The starting design is a 90-residue helical minibinder, set against a VOC family protein from Actinomycetota.

Target sequence: MGVHHIALATADLDRTDSFYTEAMGFELVKCVTALTPEGGWAKHVFYRNPDITEGAPGMIAFWDLHGDYPVPTNGMSRSVGLPEWVNHLAFHATSAEDLQRRRSRWTDLGLEVFEINHGFCRSVYTHDPNGTLVEWCCDLRELDDDDRIEALKAISDPAPALEEPPSDVQHFPADPTRQPEWALHPD

Starting binder sequence: MKITDEQLENALLRLAASHAFDPFEVAPIIRTLVYPGKASEEAIREARREAIALLEERRRAFEEATAGNPDDSKAKYRELFDIALKALRQ

Backbone model:
């Protein structure tokens, strides 16, 4: 992947750290502490998936801002006025077995999970503590030249034929009795 | 013939997966109506009323937003809306 990292804000660094280490299985690999231009200061934390051992695995990062800042209580979508499903982070699952392990990790923590077979890939979804939709995604087939040809046609079509709704969709309801303290909503 | 709770849940989930709904907005509806637990009769009736209103609005919005798209590509969406609304109204 060509993306070195994605950086987002968090209103609750402790819960974010717990989610990305315990729920995602990532490692905290760096924390920068710095003054900010607005006269405050911040922690900038970086997480990496240790299971990705080849290439440049990329990182997810968070800003924990201190100073005269609005509290970032919305995820990537609602913060820009969109529904929660629109902007999301999809992390690579290396196999169908890895996807099942990632799903099981979330359901063992009592997190609400949706699993969808998209045809070319299979995905599991939950929310992080910031309200951002996060996903593990496993390829079910290689994308090929026909996919590219169809994509070039579809992007130009102002009114394309709609794909049918996925037929393989599973829902794993939240179970608060299984959730650790950091997974429970503060309300 | 009656629509089962499983058929209602399946229809709602498939509509959500295709973004006719926000999937996480539909989850509370499923929890209350398909897995009510000890919810009061009043809570169930309110949830059902709200679900019907939401589905009718989302079906209207779907038809309006996709008026220009090929009609034969919408058949499954319409089927799933019909299943869900029939289940809620039976």
């Amino acid at each position: 992947m060509g993306v070195h990292h994605i950086a987002l804000a968090t209103a609750d660094l402790d819960r974010t750290d717990s989610f990305y280490t315990e729920a995602m299985g990532f490692e905290l690999v760096k924390c920068v502490t710095a003054l900010t231009p607005e006269g405050g200061w911040a922690k900038h934390v970086f997480y990496r998936n240790p299971d990705i051992t080849e290439g440049a695995p990329g990182m997810i990062a968070f800003w924990d801002l201190h100073g005269d800042y609005p509290v970032p209580t919305n995820g990537m979508s609602r913060s820009v006025g969109l529904p929660e499903w629109v902007n999301h982070l999809a992390f690579h699952a290396t196999s169908a077995e890895d996807l099942q392990r990632r799903r099981s990790r979330w359901t063992d923590l009592g997190l609400e999970v949706f699993e969808i077979n998209h045809g070319f890939c299979r995905s599991v979804y939950t929310h992080d503590p910031n309200g951002t939709l996060v996903e593990w995604c496993c390829d079910l087939r290689e994308l090929d030249d026909d996919d590219r040809i169809e994509a070039l046609k579809a992007i130009s079509d102002p009114a394309p034929a709609l794909e049918e709704p996925p037929s393989d969709v599973q829902h794993f309801p939240a179970d608060p009795t299984r959730q650790p303290e950091w997974a429970l909503h503060p309300d | 013939m009656k629509i089962t709770d499983e058929q209602l849940e399946n229809a709602l989930l498939r509509l959500a997966a295709s973004h006719a709904f926000d999937p996480f907005e539909v989850a509370p509806i499923i929890r209350t109506l398909v897995y009510p637990g000890k919810a009061s009769e009043e809570a169930i009736r309110e949830a059902r009323r709200e679900a019907i209103a939401l589905l009718e609005e989302r079906r209207r919005a779907f038809e309006e937003a996709t008026a220009g798209n090929p009609d034969d590509s919408k058949a499954k969406y319409r089927e799933l809306f019909d299943i869900a609304l029939k289940a809620l109204r039976q």

The binder meets two neighbouring surfaces. Its helix 2 and part of helix 1 cover target strands bearing F114, I116, H127 and V169, with target W85 alongside. Its helices 1, 3 and 4, and the loop between the last two, hold a proline-rich target loop running from A159 to S167. All structures here are computer models, and every binding outcome is predicted from them rather than measured.

## Trial 1: H19F and P23I

The binder with H19F and P23I should bind the target about as avidly as the running best, here the starting design. F19 rests against target W85, as the histidine did. P23 only grazed the target, whereas I23 reaches its F114 and I116. Isoleucine suits these nonpolar neighbours, but the pair brings no clear gain and is not kept.

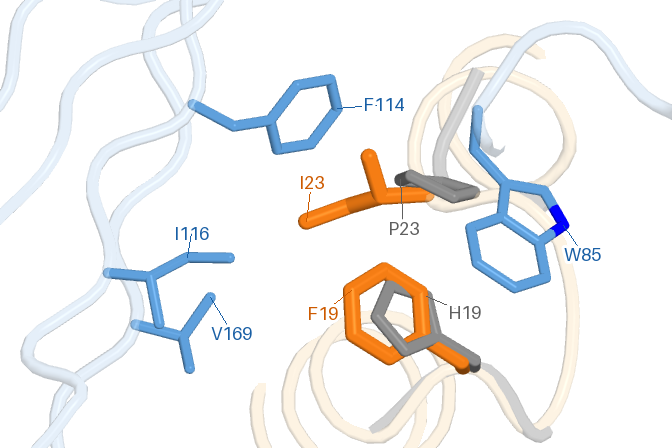
P23I and H19F near target W85, F114 and I116, with old side chains gray, new ones orange and target residues blue. The close-ups each come from a single predicted structure, whose polar contacts are dashed; some don't hold up in repeat predictions, and the text doesn't count them.

## Trial 2: M1K, R14Q and N69H

The modeled complex suggests that M1K, R14Q and N69H leave binding essentially unchanged. Position 1 makes no lasting contact. R14 hydrogen-bonds to the backbone of target P165 and P166, while the shorter Q14 merely touches S167. H69 preserves the asparagine's hydrogen bond to the target's P160 backbone and shifts its packing from L162 to P160. Small gains and losses may cancel, and the starting design stays.

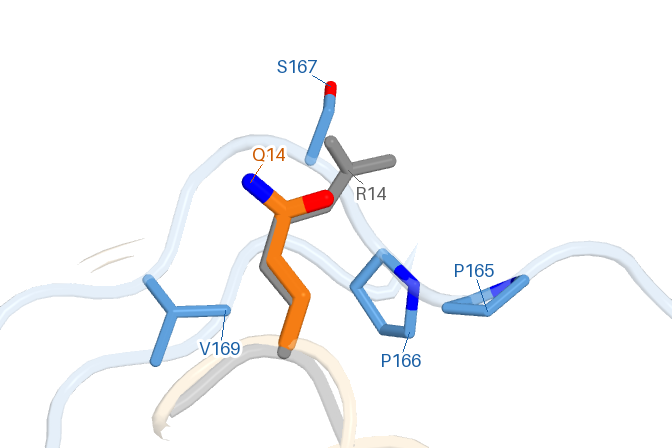
R14Q beside target P165, P166 and S167.

## Trial 3: N69E and P70T

According to the prediction, the N69E and P70T variant binds far worse than the running best. Binder N69 and P70 had cradled the target from A159 to L162, but the variant has no reliable placement, so its contacts cannot be read. Glutamate cannot donate a side-chain hydrogen bond to a backbone carbonyl, and threonine lacks proline's rigidity. Either could plausibly unsettle this binder loop.

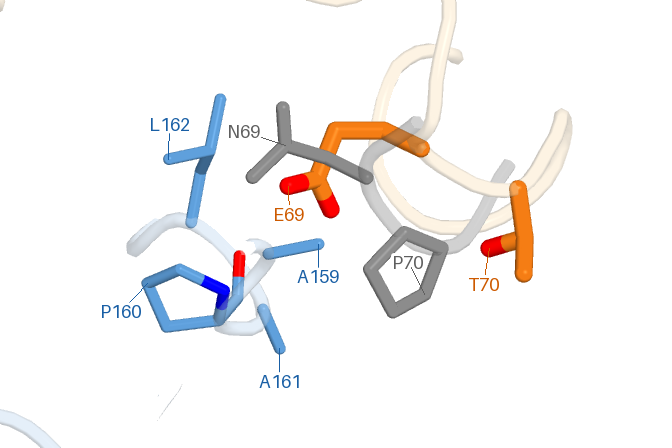
N69E and P70T with target A159 through L162.

## Trial 4: L13V and S18N

With L13V and S18N, the running best is expected to remain the better binder. The smaller V13 keeps target F114 and V169 but no longer reaches H171. N18 adds hydrogen bonds to the backbone of target E163 and E164, and binder I30 and Y35 pick up contacts too. These changes do not readily explain the decline, a reminder that extra hydrogen bonds need not improve a design.

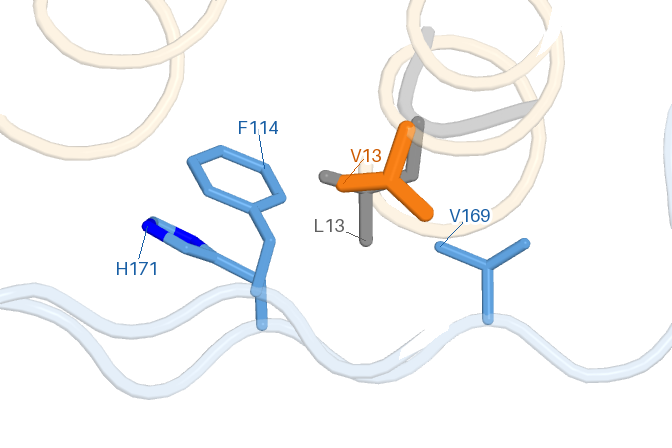
L13V among target F114, V169 and H171.

## Trial 5: R14Y and F24L

The complex bearing R14Y and F24L is likely looser than that of the running best. Y14 trades arginine's hydrogen bonds to target P165 and P166 for one to the S167 backbone. F24 had lain across target E112, F114, T126, H127 and L133, a broad patch suited to a flat ring, whereas L24 touches only E84. Both positions give up their original contacts, so either may contribute.

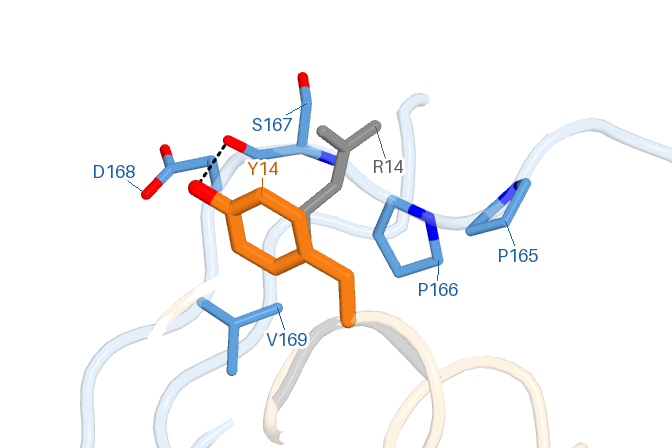
R14Y along target P165 through V169.

## Trial 6: F24I and A27S

The binder with F24I and A27S should bind about as avidly as the running best. Like leucine, I24 leaves the phenylalanine's patch for target E84. S27 exchanges alanine's contact with target F114 for a hydrogen bond to E112, which may compensate. Losing the ring is therefore not always costly in these models. Neither substitution is carried forward.

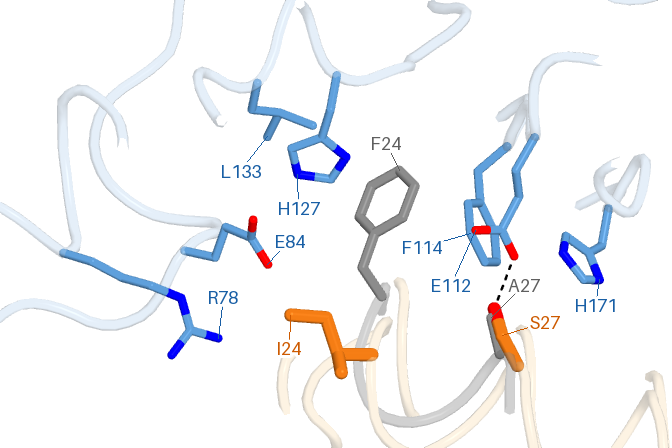
F24I and A27S with target E84, E112, F114 and H127.

## Trial 7: N10F, D22Y and I30D

The modeled complex suggests that N10F, D22Y and I30D loosen binding relative to the running best. F10 settles against target S167, which asparagine only brushed. Y22 keeps the contact with target W85, adds E84 and hydrogen-bonds to H127. D30, like isoleucine, scarcely meets target H171. The richer contacts do not explain the loss, though aspartate, a poor helix former, may destabilize helix 2.

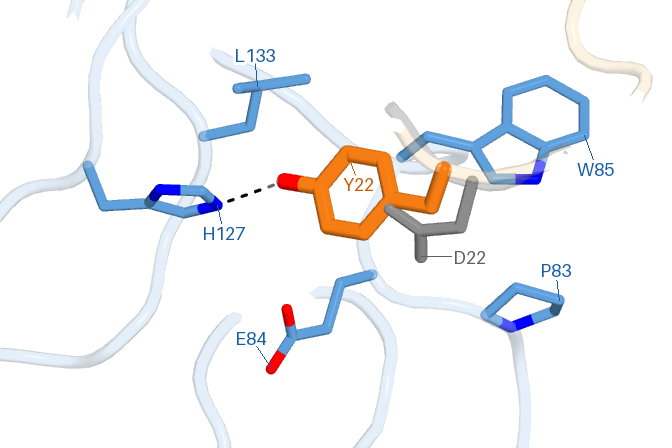
D22Y near target E84, W85 and H127.

## Trial 8: M1K, P23I and N69H

According to the prediction, the M1K, P23I and N69H variant binds better than the running best. I23 lies against target F114, which proline hardly reached. H69 retains the hydrogen bond to the target's P160 backbone, and binder Y77 gains contact with L162. K1 has no stable partner. Each substitution appeared earlier in a tie, so none can take sole credit, although better nonpolar packing is a reasonable guess. All three enter the running best.

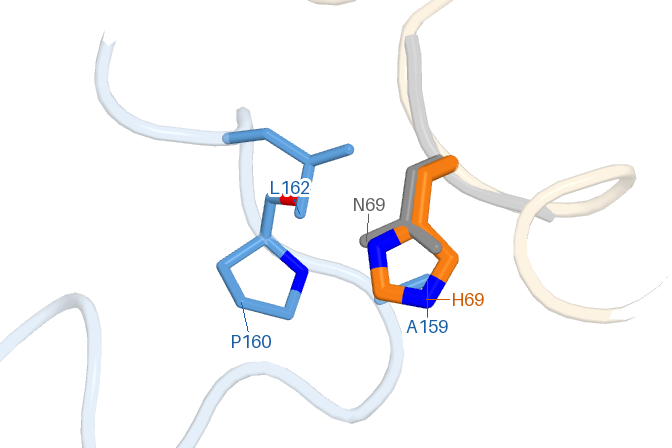
N69H beside target A159, P160 and L162.

## Trial 9: A27S, K76E and L80E

If A27S, K76E and L80E go in, the running best is predicted to remain the stronger binder. S27 again hydrogen-bonds to target E112. K76 lay along target E164 and P165, and E76 does too, but now puts negative charge beside negative charge. E80 loses leucine's contact with target P165. Repulsion and lost nonpolar cover are both plausible causes.

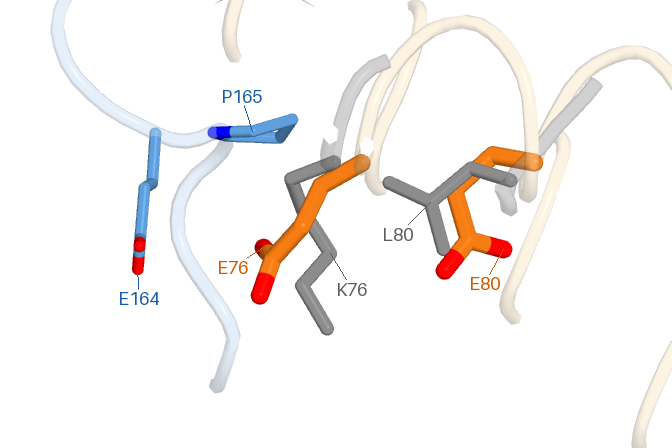
K76E and L80E near target E164 and P165.

## Trial 10: R14Q and D71E

The complex bearing R14Q and D71E is likely about as tight as that of the running best. Q14 gives up the hydrogen bond and packing with target P166 but still touches S167. Position 71 stays off the interface with either acid. As in trial 2, glutamine seems tolerated at 14, and the running best is unchanged.

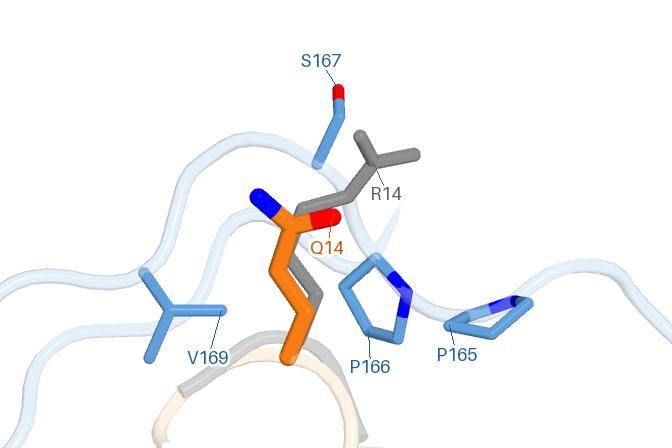
R14Q with target P166 and S167.

## Trial 11: A17S, S18E and Y77N

The binder with A17S, S18E and Y77N should bind far less avidly than the running best. S17 keeps alanine's neighbours, target I116, P166 and V169, but brings a hydroxyl into that nonpolar setting. E18 still touches target P165, placing an acid by an already acidic loop. N77 retains P165 but loses tyrosine's contact with target L162 and its hydrogen bond to the E163 backbone. Any of these could hurt.

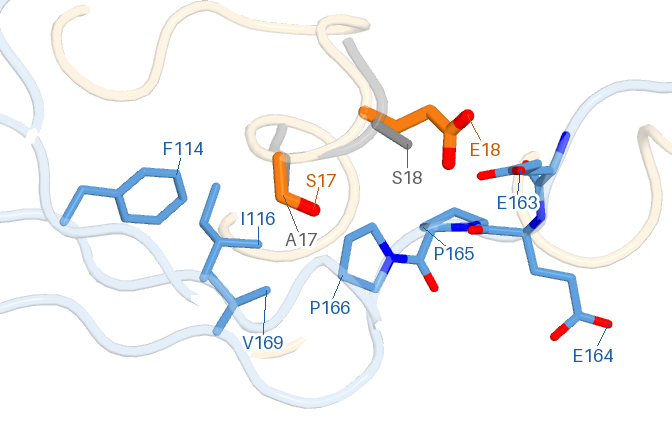
A17S and S18E near target I116, P165, P166 and V169.

## Trial 12: D5L, R14Q and D71E

The modeled complex suggests that D5L, R14Q and D71E make little difference to binding. Positions 5 and 71 have no persistent target contact before or after. This time Q14 stays against target P166 and S167 and hydrogen-bonds to the backbone of S167 instead of P166, perhaps standing in for arginine. The running best carries on without them.

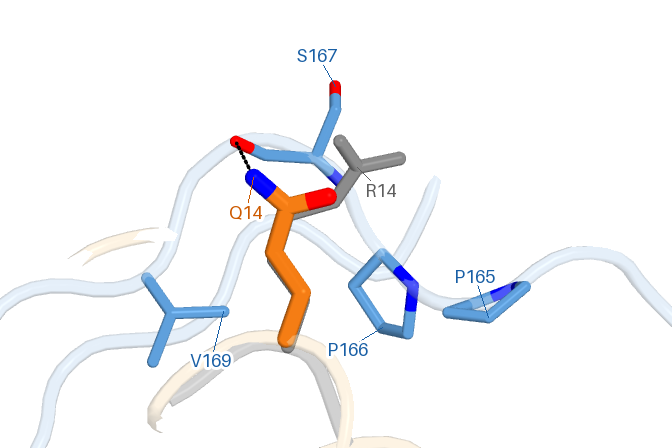
R14Q alongside target P165, P166 and S167.

## Trial 13: R14L and T66V

According to the prediction, the R14L and T66V variant binds much worse than the running best. L14 leaves target P166 and S167 for V169, and its side chain cannot form hydrogen bonds. V66 touches target L162 just as threonine did. The visible change points to position 14, where a polar group may suit the exposed target backbone, but an effect of valine on helix 3 cannot be excluded.

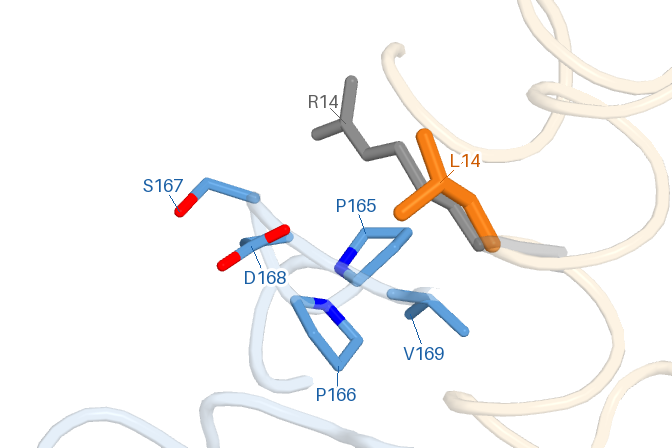
R14L near target P166, S167 and V169.

## Trial 14: D5L, A16G and D71E

With D5L, A16G and D71E, the running best is expected to be outperformed. None of these positions holds a steady target contact, before or after, so the contacts offer no explanation. The set differs from trial 12 in having G16 and keeping R14, which leaves the credit unresolved. A subtle adjustment of helix 1 is conceivable. All three substitutions are carried forward.

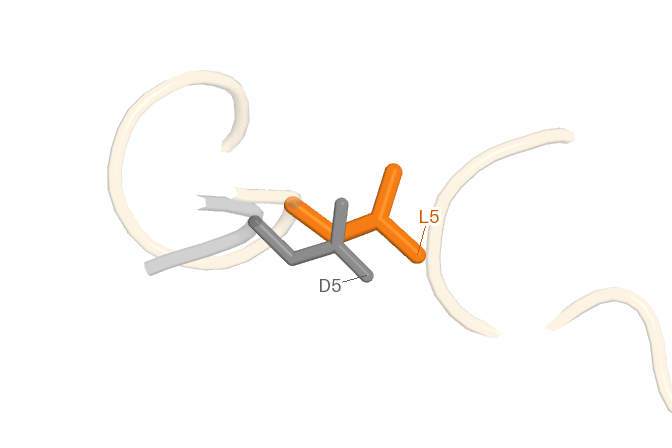
D5L, with no target residue close enough to be drawn.

## Trial 15: R14K, F24K and Y77K

The complex bearing R14K, F24K and Y77K is likely looser than that of the running best. K14 hydrogen-bonds to the backbone of target S167 in place of P165 and P166. K24 abandons the patch around target F114 and H127 and approaches the similarly charged R78. K77 keeps the bond to the target's E163 backbone but loses L162. Lysine probably replaces the two aromatic rings poorly, though the effects cannot be separated.

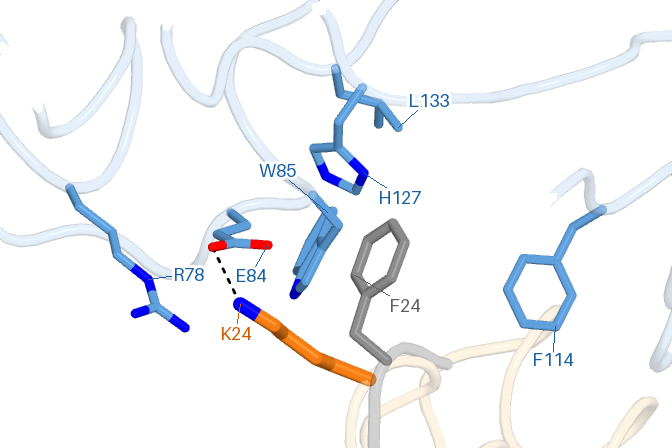
F24K near target R78, F114 and H127.

## Trial 16: L13H and E50A

The binder with L13H and E50A should bind more avidly than the running best. H13 keeps target V169 but lets go of F114 and H171, while position 50 remains away from the target. Elsewhere, binder F24 gains target E112 and T126, and binder R31 reaches P173. The gain may come from this reseating of helix 2, though neither substitution is isolated. Both join the running best.

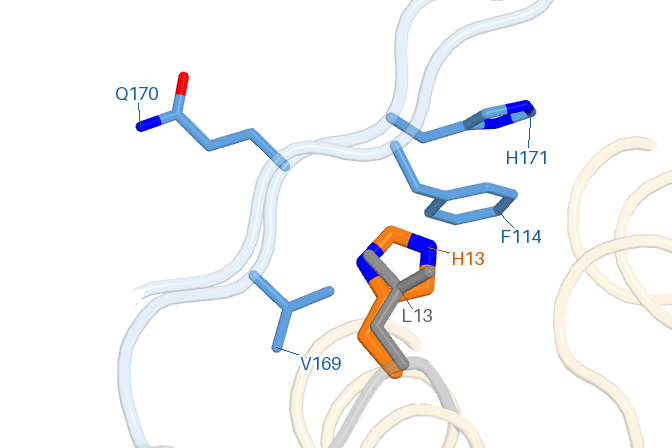
L13H near target F114, V169 and H171.

## Trial 17: F24D, A27E and Y77M

The modeled complex suggests that F24D, A27E and Y77M greatly loosen binding relative to the running best. D24 forms a salt bridge with target R78 but vacates the whole patch that phenylalanine covered. E27 loses target F114 and only skims E112 and H171. M77 keeps target P165 but loses L162 and the hydrogen bond to E163. The salt bridge apparently cannot repay losses on both target surfaces.

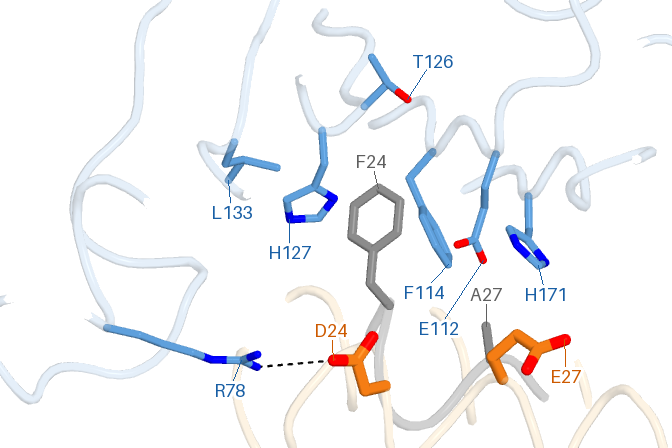
F24D and A27E with target R78, E112, F114 and H127.

## What this target wants from a binder

The best design overall comes from trial 16 and carries M1K, D5L, L13H, A16G, P23I, E50A, N69H and D71E. It is predicted to bind far better than the start, with a confidently modeled interface.

Final binder sequence: KKITLEQLENALHRLGASHAFDIFEVAPIIRTLVYPGKASEEAIREARRAAIALLEERRRAFEEATAGHPEDSKAKYRELFDIALKALRQ

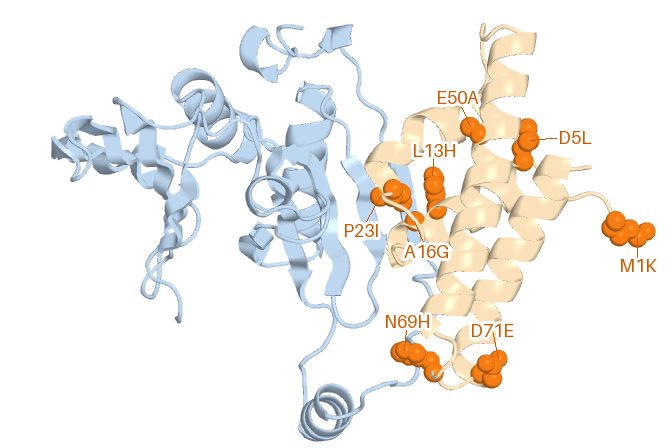
The final complex, with the target pale blue, the binder pale orange and side chains that differ from the start as orange spheres.

On the target's strands, the predictions favor nonpolar cover around F114, supplied by binder I23, F24 and A27, with the small A17 against target I116 and P166. Phenylalanine covers the most target surface from position 24, although isoleucine ties when paired with S27. Binder H13 needs only its contact with target V169, and H19 rests on target W85.

Along the target's proline-rich loop, they favor close packing combined with hydrogen bonds to the backbone. Binder R14, H69, S73 and Y77 supply those bonds, with glutamine tolerated at 14 and asparagine at 69. Binder F62, T66, P70 and L80 cover target P160 to L162 and P165, while K76 offers a positive charge beside target E164. Every variant that replaces Y77 fares worse, suggesting a need for a large ring with a hydrogen-bond donor.

The predictions argue against acids at binder positions 18, 69, 76 and 80, charges at 24, leucine at 14 and replacing P70. Each of these appears only alongside other substitutions, so the warnings are inferences. Added contacts do not guarantee a predicted gain, and positions away from the interface can matter too.